Client: My target is a DUF222 domain-containing protein from Kaistia, and my binder is a nanobody.

Target sequence: MQFGPALPESNFLNHAEDLALLLETLPHRLDLVDSALAWRPEHRRQALASAAGHRDRVRLDRLASEIDRQASSAQDAVREAVRAGKLDLLWPIAALARSEIRPVIAKARDAIARSAPPEETRTERVAPDEPHVPLARSA

Starting nanobody: QLQLVESGGGLVQAGGSMRLSCAASGTIDPVSMGWHRQAPGKQRELVAKIILDTITYDDSVKGRFTISRDNTKNTVYLQMNSLKVEDTAVYYCAAVGEDRGGDLYWGQGTQVTVSS

The two are predicted to dock like this:
């Protein structure tokens, strides 16, 4: 489902956000437990490095690794709560998805946004016959 | 509602050790407790946390830091060994309560400074 045009986003981050949403939904939708536990990180098709260029690649790799660790930890917690028959614990696990996983995703999105070159707005002005707003070499 | 009271922190030489403590009190019990840190000019990052029986460490502290919890006191500890200058940061305790609201609670932070 799409709501109009949006900036290109990493398939990795969207995939991670899908797990966060599943986890947040589990206390109300116990039928989704198997779906949440079947979720796997999208490490084979990482788009993070290509979206950010090389400048922040190390930072983005570290954030991606943290997202994967946090997702796996949340899945383990769900698995343990279900195995122990303590389904009330899905409420705090959902809260951790909101309070711990989503912020790491947000950090990664913000890092991508800061790394993205704003070329669309600056490279459009190259005509020297327009003295009103000559192209400035800001880089 | 939870209140988190951190203790520990201060100045320590590189290679040294330090223990942080965080006691949770309030009308609910914590389900998850852990530690985050924020170095100067950097974003706050997870150091370690416990949720149920699962412990998670950031790769940069694994093997040097140990998180533990005493559920009878609602207290989480962070034992920091082999400290490095890059461990210098404000360390924040964080907790999620057992209620359905699922709010995230933070302590006020404690400074850890590692000198060479």
């Amino acid at each position: 489902m799409q709501f109009g045009p949006a900036l290109p986003e990493s398939n990795f981050l969207n995939h991670a956000e899908d797990l966060a949403l599943l986890l947040e939904t589990l206390p109300h939708r116990l039928d989704l437990v198997d779906s949440a536990l079947a979720w796997r990180p999208e490490h084979r098709r990482q788009a993070l490095a290509s979206a950010a260029g090389h400048r922040d690649r190390v930072r983005l790799d570290r954030l991606a690794s943290e997202i994967d660790r946090q997702a796996s930890s949340a899945q383990d917690a769900v698995r343990e709560a279900v195995r122990a028959g303590k389904l009330d614990l899905l409420w705090p696990i959902a809260a951790l998805a909101r309070s711990e996983i989503r912020p790491v995703i947000a950090k990664a999105r913000d890092a991508i946004a800061r790394s993205a070159p704003p070329e669309e707005t600056r490279t459009e002005r190259v005509a020297p016959d327009e003295p009103h707003v000559p192209l400035a070499r800001s880089a | 509602q939870l209140q988190l009271v951190e203790s520990g922190g201060g100045l320590v030489q590189a290679g040294g050790s330090m223990r942080l403590s965080c006691a949770a009190s309030g009308t609910i019990d914590p389900v998850s407790m852990g530690w985050h840190r924020q170095a100067p000019g950097k974003q706050r990052e997870l150091v370690a946390k416990i949720i149920l029986d699962t412990i998670t460490y950031d790769d940069s502290v694994k093997g040097r830091f140990t998180i533990s919890r005493d559920n009878t006191k609602n207290t989480v500890y962070l034992q920091m060994n082999s400290l490095k200058v890059e461990d210098t940061a404000v360390y924040y305790c964080a907790a999620v309560g057992e209620d359905r609201g699922g709010d995230l609670y933070w302590g006020q932070g404690t400074q850890v400074t590692v000198s060479s």

How does it sit on the target?

Consultant: It lies across a largely helical surface. Numbering runs sequentially along each chain, with no antibody scheme. In CDR1, V31 and S32 rest on target P92 and L96. In CDR2, I51 and L52 cover target A77, L89 and L96, K49 hydrogen-bonds to target Q70, and D53 lies near target E80. Binder D58 and D59 form salt bridges with target R69. In CDR3, V96 meets target P92 and L96, and R100 lies against target W91.

These structures, and all the outcomes we discuss, are computed predictions rather than measurements.

Client: Does the S32→W mutant lose affinity for the target?

Consultant: Yes, a large loss is predicted. The small serine sits against target L96, and with tryptophan there the nanobody has no reliable placement. The bulky ring probably lacks room.

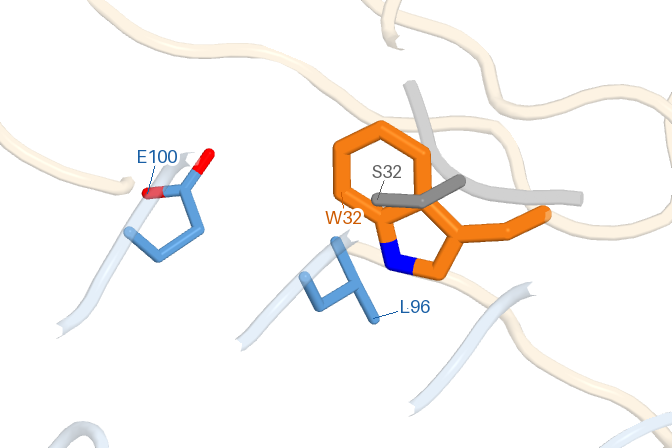
S32→W near target L96 and E100, with the old side chain gray, the new one orange and target residues blue. In every panel, a dashed line is a polar contact in that particular model; a bond that most other predictions lack is treated as absent in the text.

Client: Is G97→L with R100→L expected to keep, gain or lose binding?

Consultant: It is likely to lose a great deal. Beforehand, G97 grazes target P92 and R100 rests on target W91; afterwards, no convincing complex emerges. Crowding at 97 or removal of the arginine could be responsible.

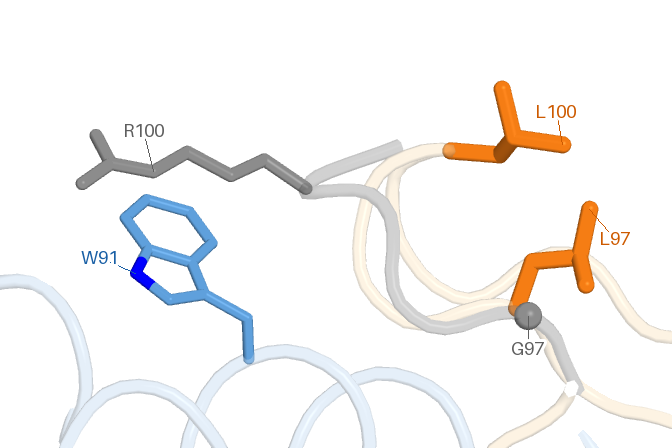
G97→L and R100→L laid onto the earlier design's pose, with target W91.

Client: What's the binding verdict on D53→S?

Consultant: Favorable: much stronger predicted binding. Aspartate puts a negative charge beside target E80, which is also negative. Serine instead makes two hydrogen bonds with E80, one involving backbone, and neighboring binder T54 gains contact with target D76. Trading repulsion for hydrogen bonding plausibly explains the gain. This mutant becomes the running best, on which further mutations are made.

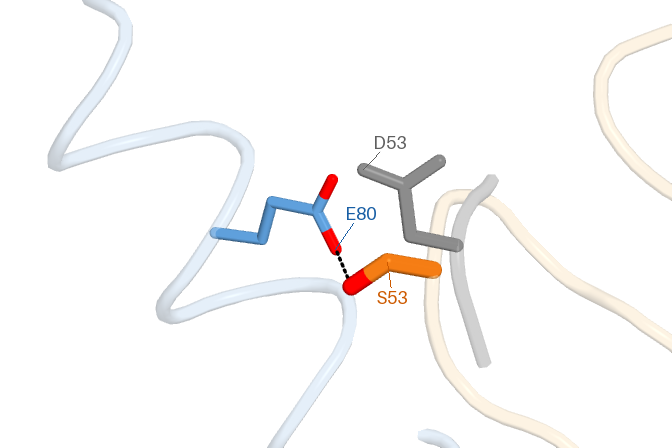
D53→S beside target E80.

Client: How would you classify T54→I with R100→E: enhancing, neutral or detrimental?

Consultant: Strongly detrimental, as modelled. Isoleucine keeps threonine's contacts with target S73 and D76. Glutamate still meets target W91, but loses the salt bridge that R100 makes to target D88 in the running best. Binder S53 also loses its backbone hydrogen bond to target E80. Charge reversal near D88 is a reasonable suspect, though the two mutations aren't separated.

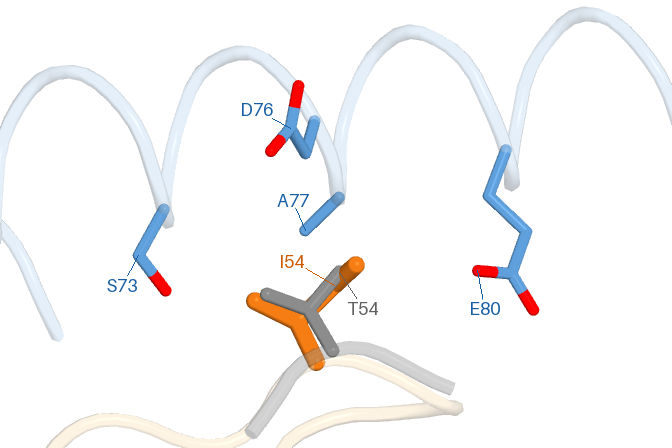
T54→I with target S73, D76, A77 and E80.

Client: Is V31→I with D99→F expected to increase affinity?

Consultant: No, a decrease is expected. In the running best, V31 touches target L89 and P92, whereas isoleucine keeps only P92. D99 brushes target W91 and P92, and phenylalanine finds no lasting partner. Contacts appear elsewhere, including a salt bridge from binder E45 to target R62, but apparently don't compensate. Either mutation could be at fault.

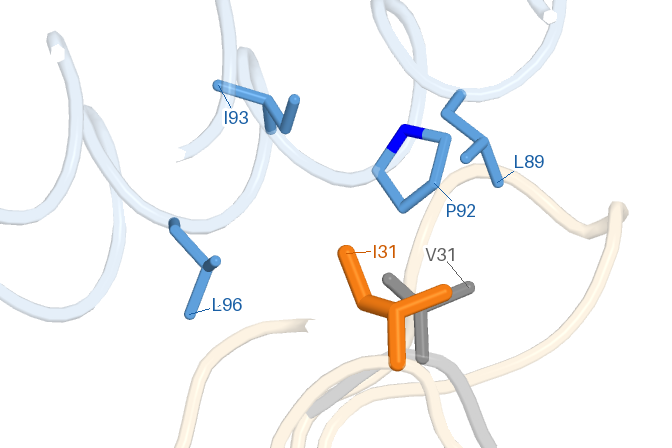
V31→I with target L89, P92, I93 and L96.

Client: Does the E98→F mutant lose affinity?

Consultant: Yes, predicted affinity falls sharply. Glutamate only skims target P92, while phenylalanine lies against target D88, L89 and P92, so the added contacts don't explain the result. Covering the charged D88 with a nonpolar ring may carry a cost.

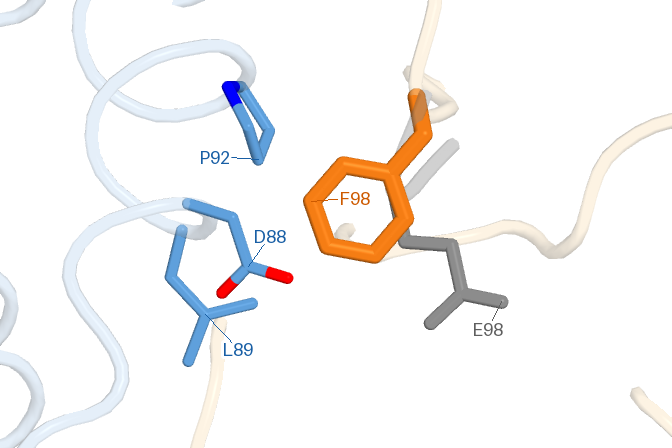
E98→F with target D88, L89 and P92.

Client: Should I expect I51→V with G101→S to keep, gain or lose binding?

Consultant: It is likely to gain binding. Valine, one carbon smaller, keeps target L96 and gives up target A77. Neither residue at 101 holds a steady contact. Binder V31 also lets go of target L89, and binder T54 of target S73. The contacts offer no clear reason for the gain, and neither mutation can take sole credit. Both join D53→S in the running best.

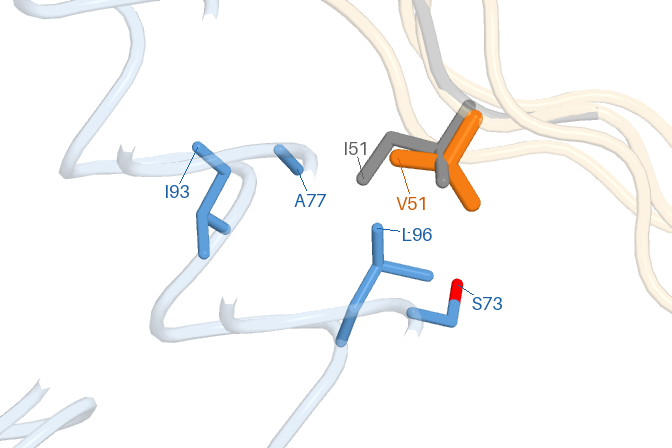
I51→V with target S73, A77, I93 and L96.

Client: What's the verdict on V51→I with D58→K?

Consultant: Unfavorable: weaker predicted binding. The restored isoleucine reaches target A77 and I93 as well as L96, and binder V31 and T54 recover their lost contacts. D58 sits near the like-charged target E66 but forms a salt bridge with target R69, which lysine hardly touches. Losing that bridge may hurt, though reversing the change at 51 may contribute too.

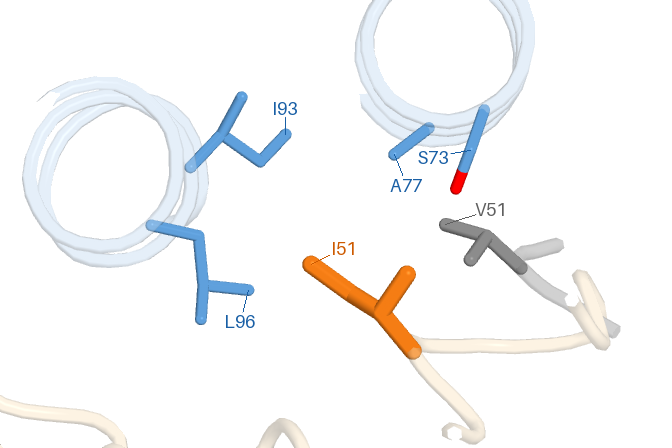
V51→I with target S73, A77, I93 and L96.

Client: Is R100→F enhancing, neutral or detrimental?

Consultant: Detrimental, by a wide predicted margin. Phenylalanine still lies against target W91 but cannot replace arginine's salt bridge with target D88. Since this mutation comes alone, it suggests that covering W91 is not enough and that arginine's charge or reach matters.

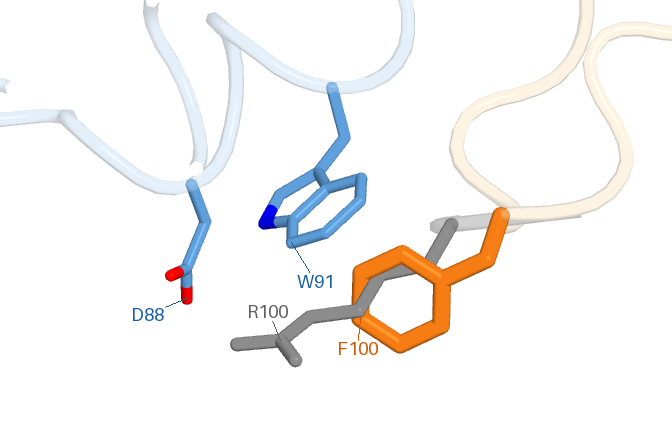
R100→F with target D88 and W91.

Client: Is G97→A expected to increase affinity?

Consultant: Yes, an increase is expected. Alanine, like glycine, only grazes target P92. Elsewhere, binder S32 leaves target L96, binder V96 leaves target P92, and binder R100 loses its bridge to target D88, so contacts don't account for the gain. Alanine is less flexible than glycine and may steady CDR3. It is carried into the running best.

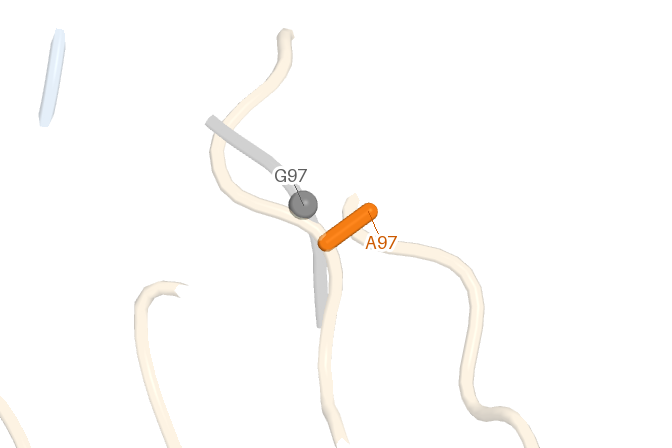
G97→A, with no target residue close enough to be drawn.

Client: Does the K49→H mutant lose affinity?

Consultant: Yes, the computed loss is large. Lysine's hydrogen bond to target Q70 gives way to one from histidine to target S73. Histidine is shorter and mostly uncharged, so this position seems to need lysine's length, its charge or both.

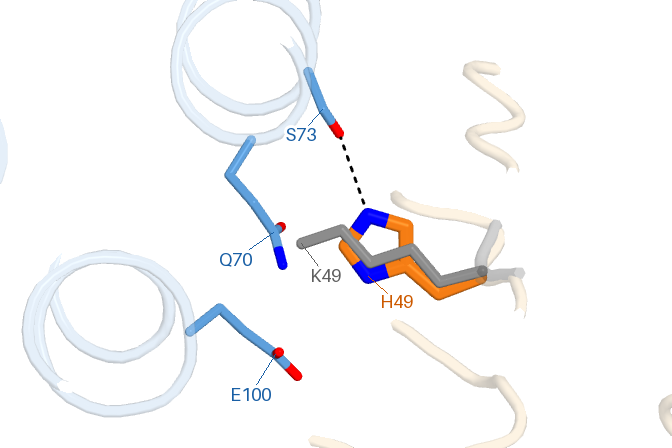
K49→H with target Q70, S73 and E100.

Client: Would L52→Y keep, gain or lose binding?

Consultant: It is likely to lose heavily. Leucine fits against target A77, E80 and L89, while tyrosine retains only L89 and the nanobody shifts. Binder S53 and Y57 lose their backbone hydrogen bonds to target E80 and R69, and binder T54 parts from target D76. The larger ring seems to dislodge the surrounding CDR2.

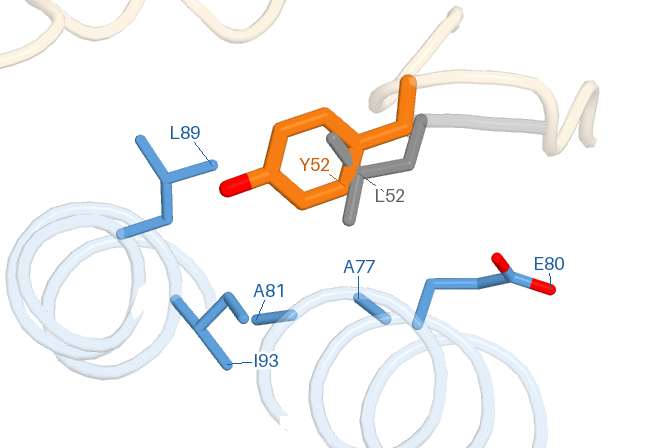
L52→Y with target A77, E80, A81, L89 and I93.

Client: What's the binding verdict on L52→G with S101→G?

Consultant: Unfavorable: far weaker predicted binding, with no dependable bound arrangement. Glycine removes the leucine side chain that meets target A77, E80 and L89, whereas S101 has only a glancing contact with target A95. That makes position 52 the likelier cause, though this mutant doesn't isolate it.

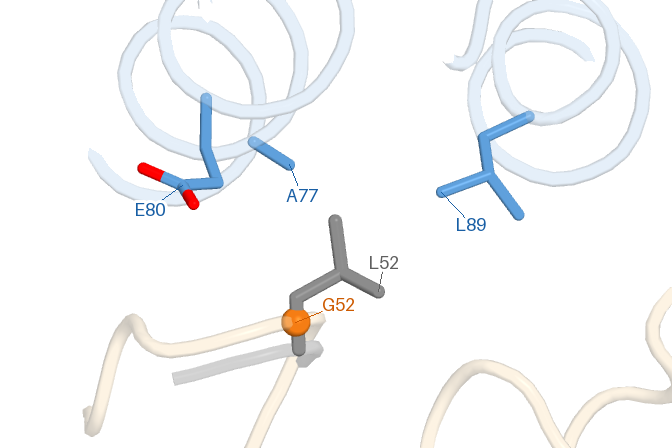
L52→G with target A77, E80 and L89.

Client: How would you classify E98→S with R100→E?

Consultant: Severely detrimental in the prediction. In the running best, E98 rests on target L89; serine merely brushes target P92. Position 100 stays against target W91 with its charge reversed. The shorter side chain at 98, an acid in the vicinity of target D88, or both could explain the drop.

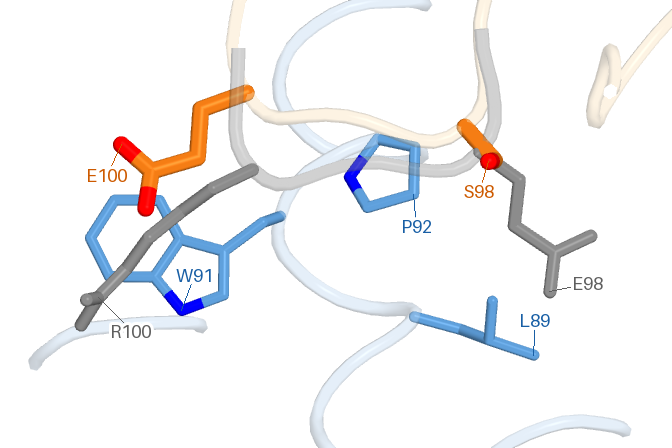
E98→S and R100→E with target L89, W91 and P92.

Client: On the current running best, is T54→I with R100→E expected to increase affinity?

Consultant: No, a large decrease is expected again. Position 54 keeps target D76 and position 100 keeps target W91, so the contacts reveal little. This time R100 has no salt bridge to lose, so a broken bridge cannot be the whole explanation for this pair. Longer-range repulsion or loss of threonine's hydroxyl may matter.

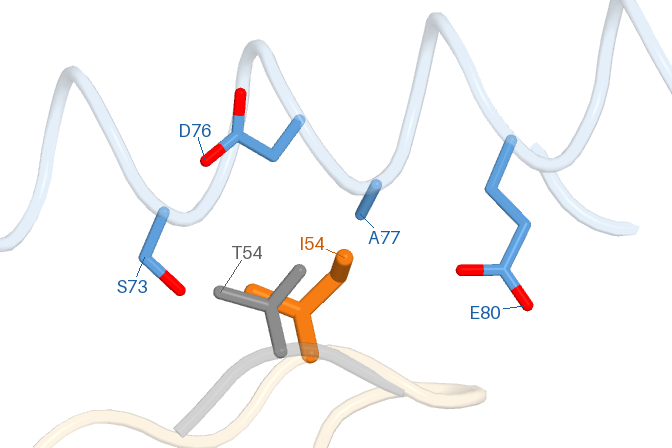
T54→I with target S73, D76, A77 and E80.

Client: Does the mutant with V96→Y and E98→W lose affinity?

Consultant: Yes, a steep loss is predicted. V96 sits on target L96 and E98 on target L89, and with two large aromatics in their place the nanobody cannot be positioned with confidence. This stretch of CDR3 probably lies too close to the target for so much bulk.

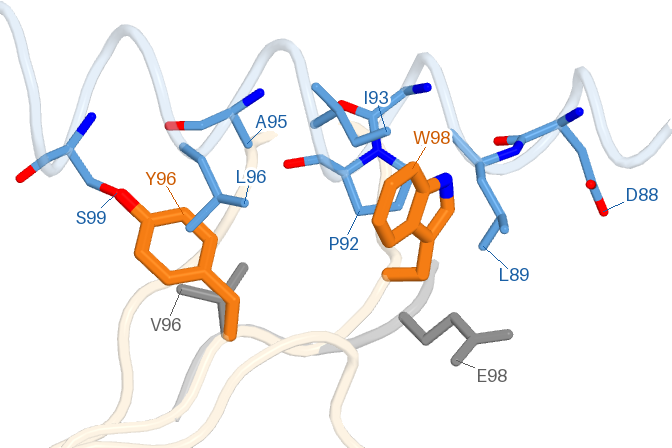
V96→Y and E98→W laid onto the earlier design's pose, with target residues including L89, W91, P92 and L96.

Client: Is G102→Y expected to keep, gain or lose binding?

Consultant: It is likely to lose binding. Glycine lightly touches target P92 and A95, while tyrosine spreads over target W91, A94, A95 and R98. Binder S32, T56 and V96 also regain contacts, leaving the loss unexplained by the interface. The loop may depend on a backbone shape that glycine adopts more easily.

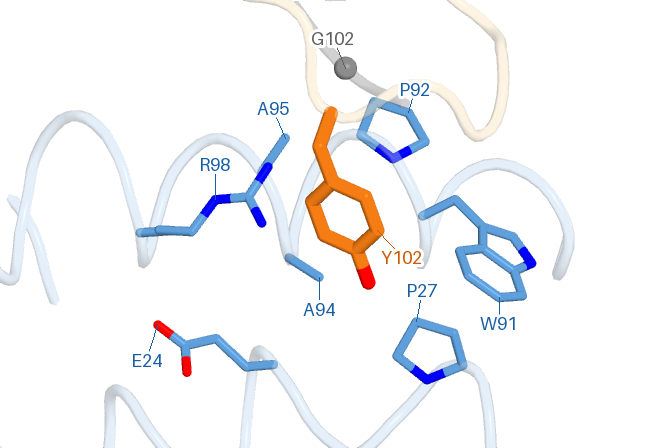
G102→Y with target residues including W91, A94, A95 and R98.

Client: Which design ranks best overall?

Consultant: The one carrying I51→V, D53→S, G97→A and G101→S. It is predicted to bind far better than the start, and its interface is modelled with confidence.

Its sequence: QLQLVESGGGLVQAGGSMRLSCAASGTIDPVSMGWHRQAPGKQRELVAKIVLSTITYDDSVKGRFTISRDNTKNTVYLQMNSLKVEDTAVYYCAAVAEDRSGDLYWGQGTQVTVSS

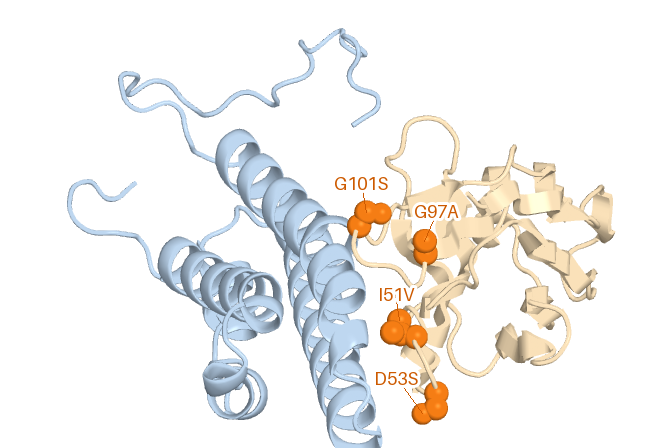
The whole final complex, with the target pale blue, the binder pale orange and side chains that differ from the start as orange spheres.

Client: What does this target want from a binder?

Consultant: The predictions favor a closely fitted CDR2. The clearest lesson is a small, neutral hydrogen-bonding residue at binder position 53, where an acid would face target E80. Position 52 favors leucine against target A77, E80 and L89, and position 49 favors lysine reaching target Q70. Binder T54 rests on target D76, while Y57, D58 and D59 hold target R69, and framework Q43 and R44 meet target K107. Valine at 51, on target L96, and serine at 101 are supported only as a pair.

Along the target's hydrophobic stretch from L89 to L96, the predictions favor modest binder side chains: valine at 31 and 96, serine at 32 and alanine at 97. They also favor keeping binder E98 against target L89, R100 against target W91, and glycine at 102.

The main thing to avoid is added aromatic bulk, which fares worse on its own at binder positions 32, 52, 98 and 102, even where it adds contacts. Every mutant that replaces R100 also ranks far lower. On this surface, the predictions reward compatible charge and size more than extra contact.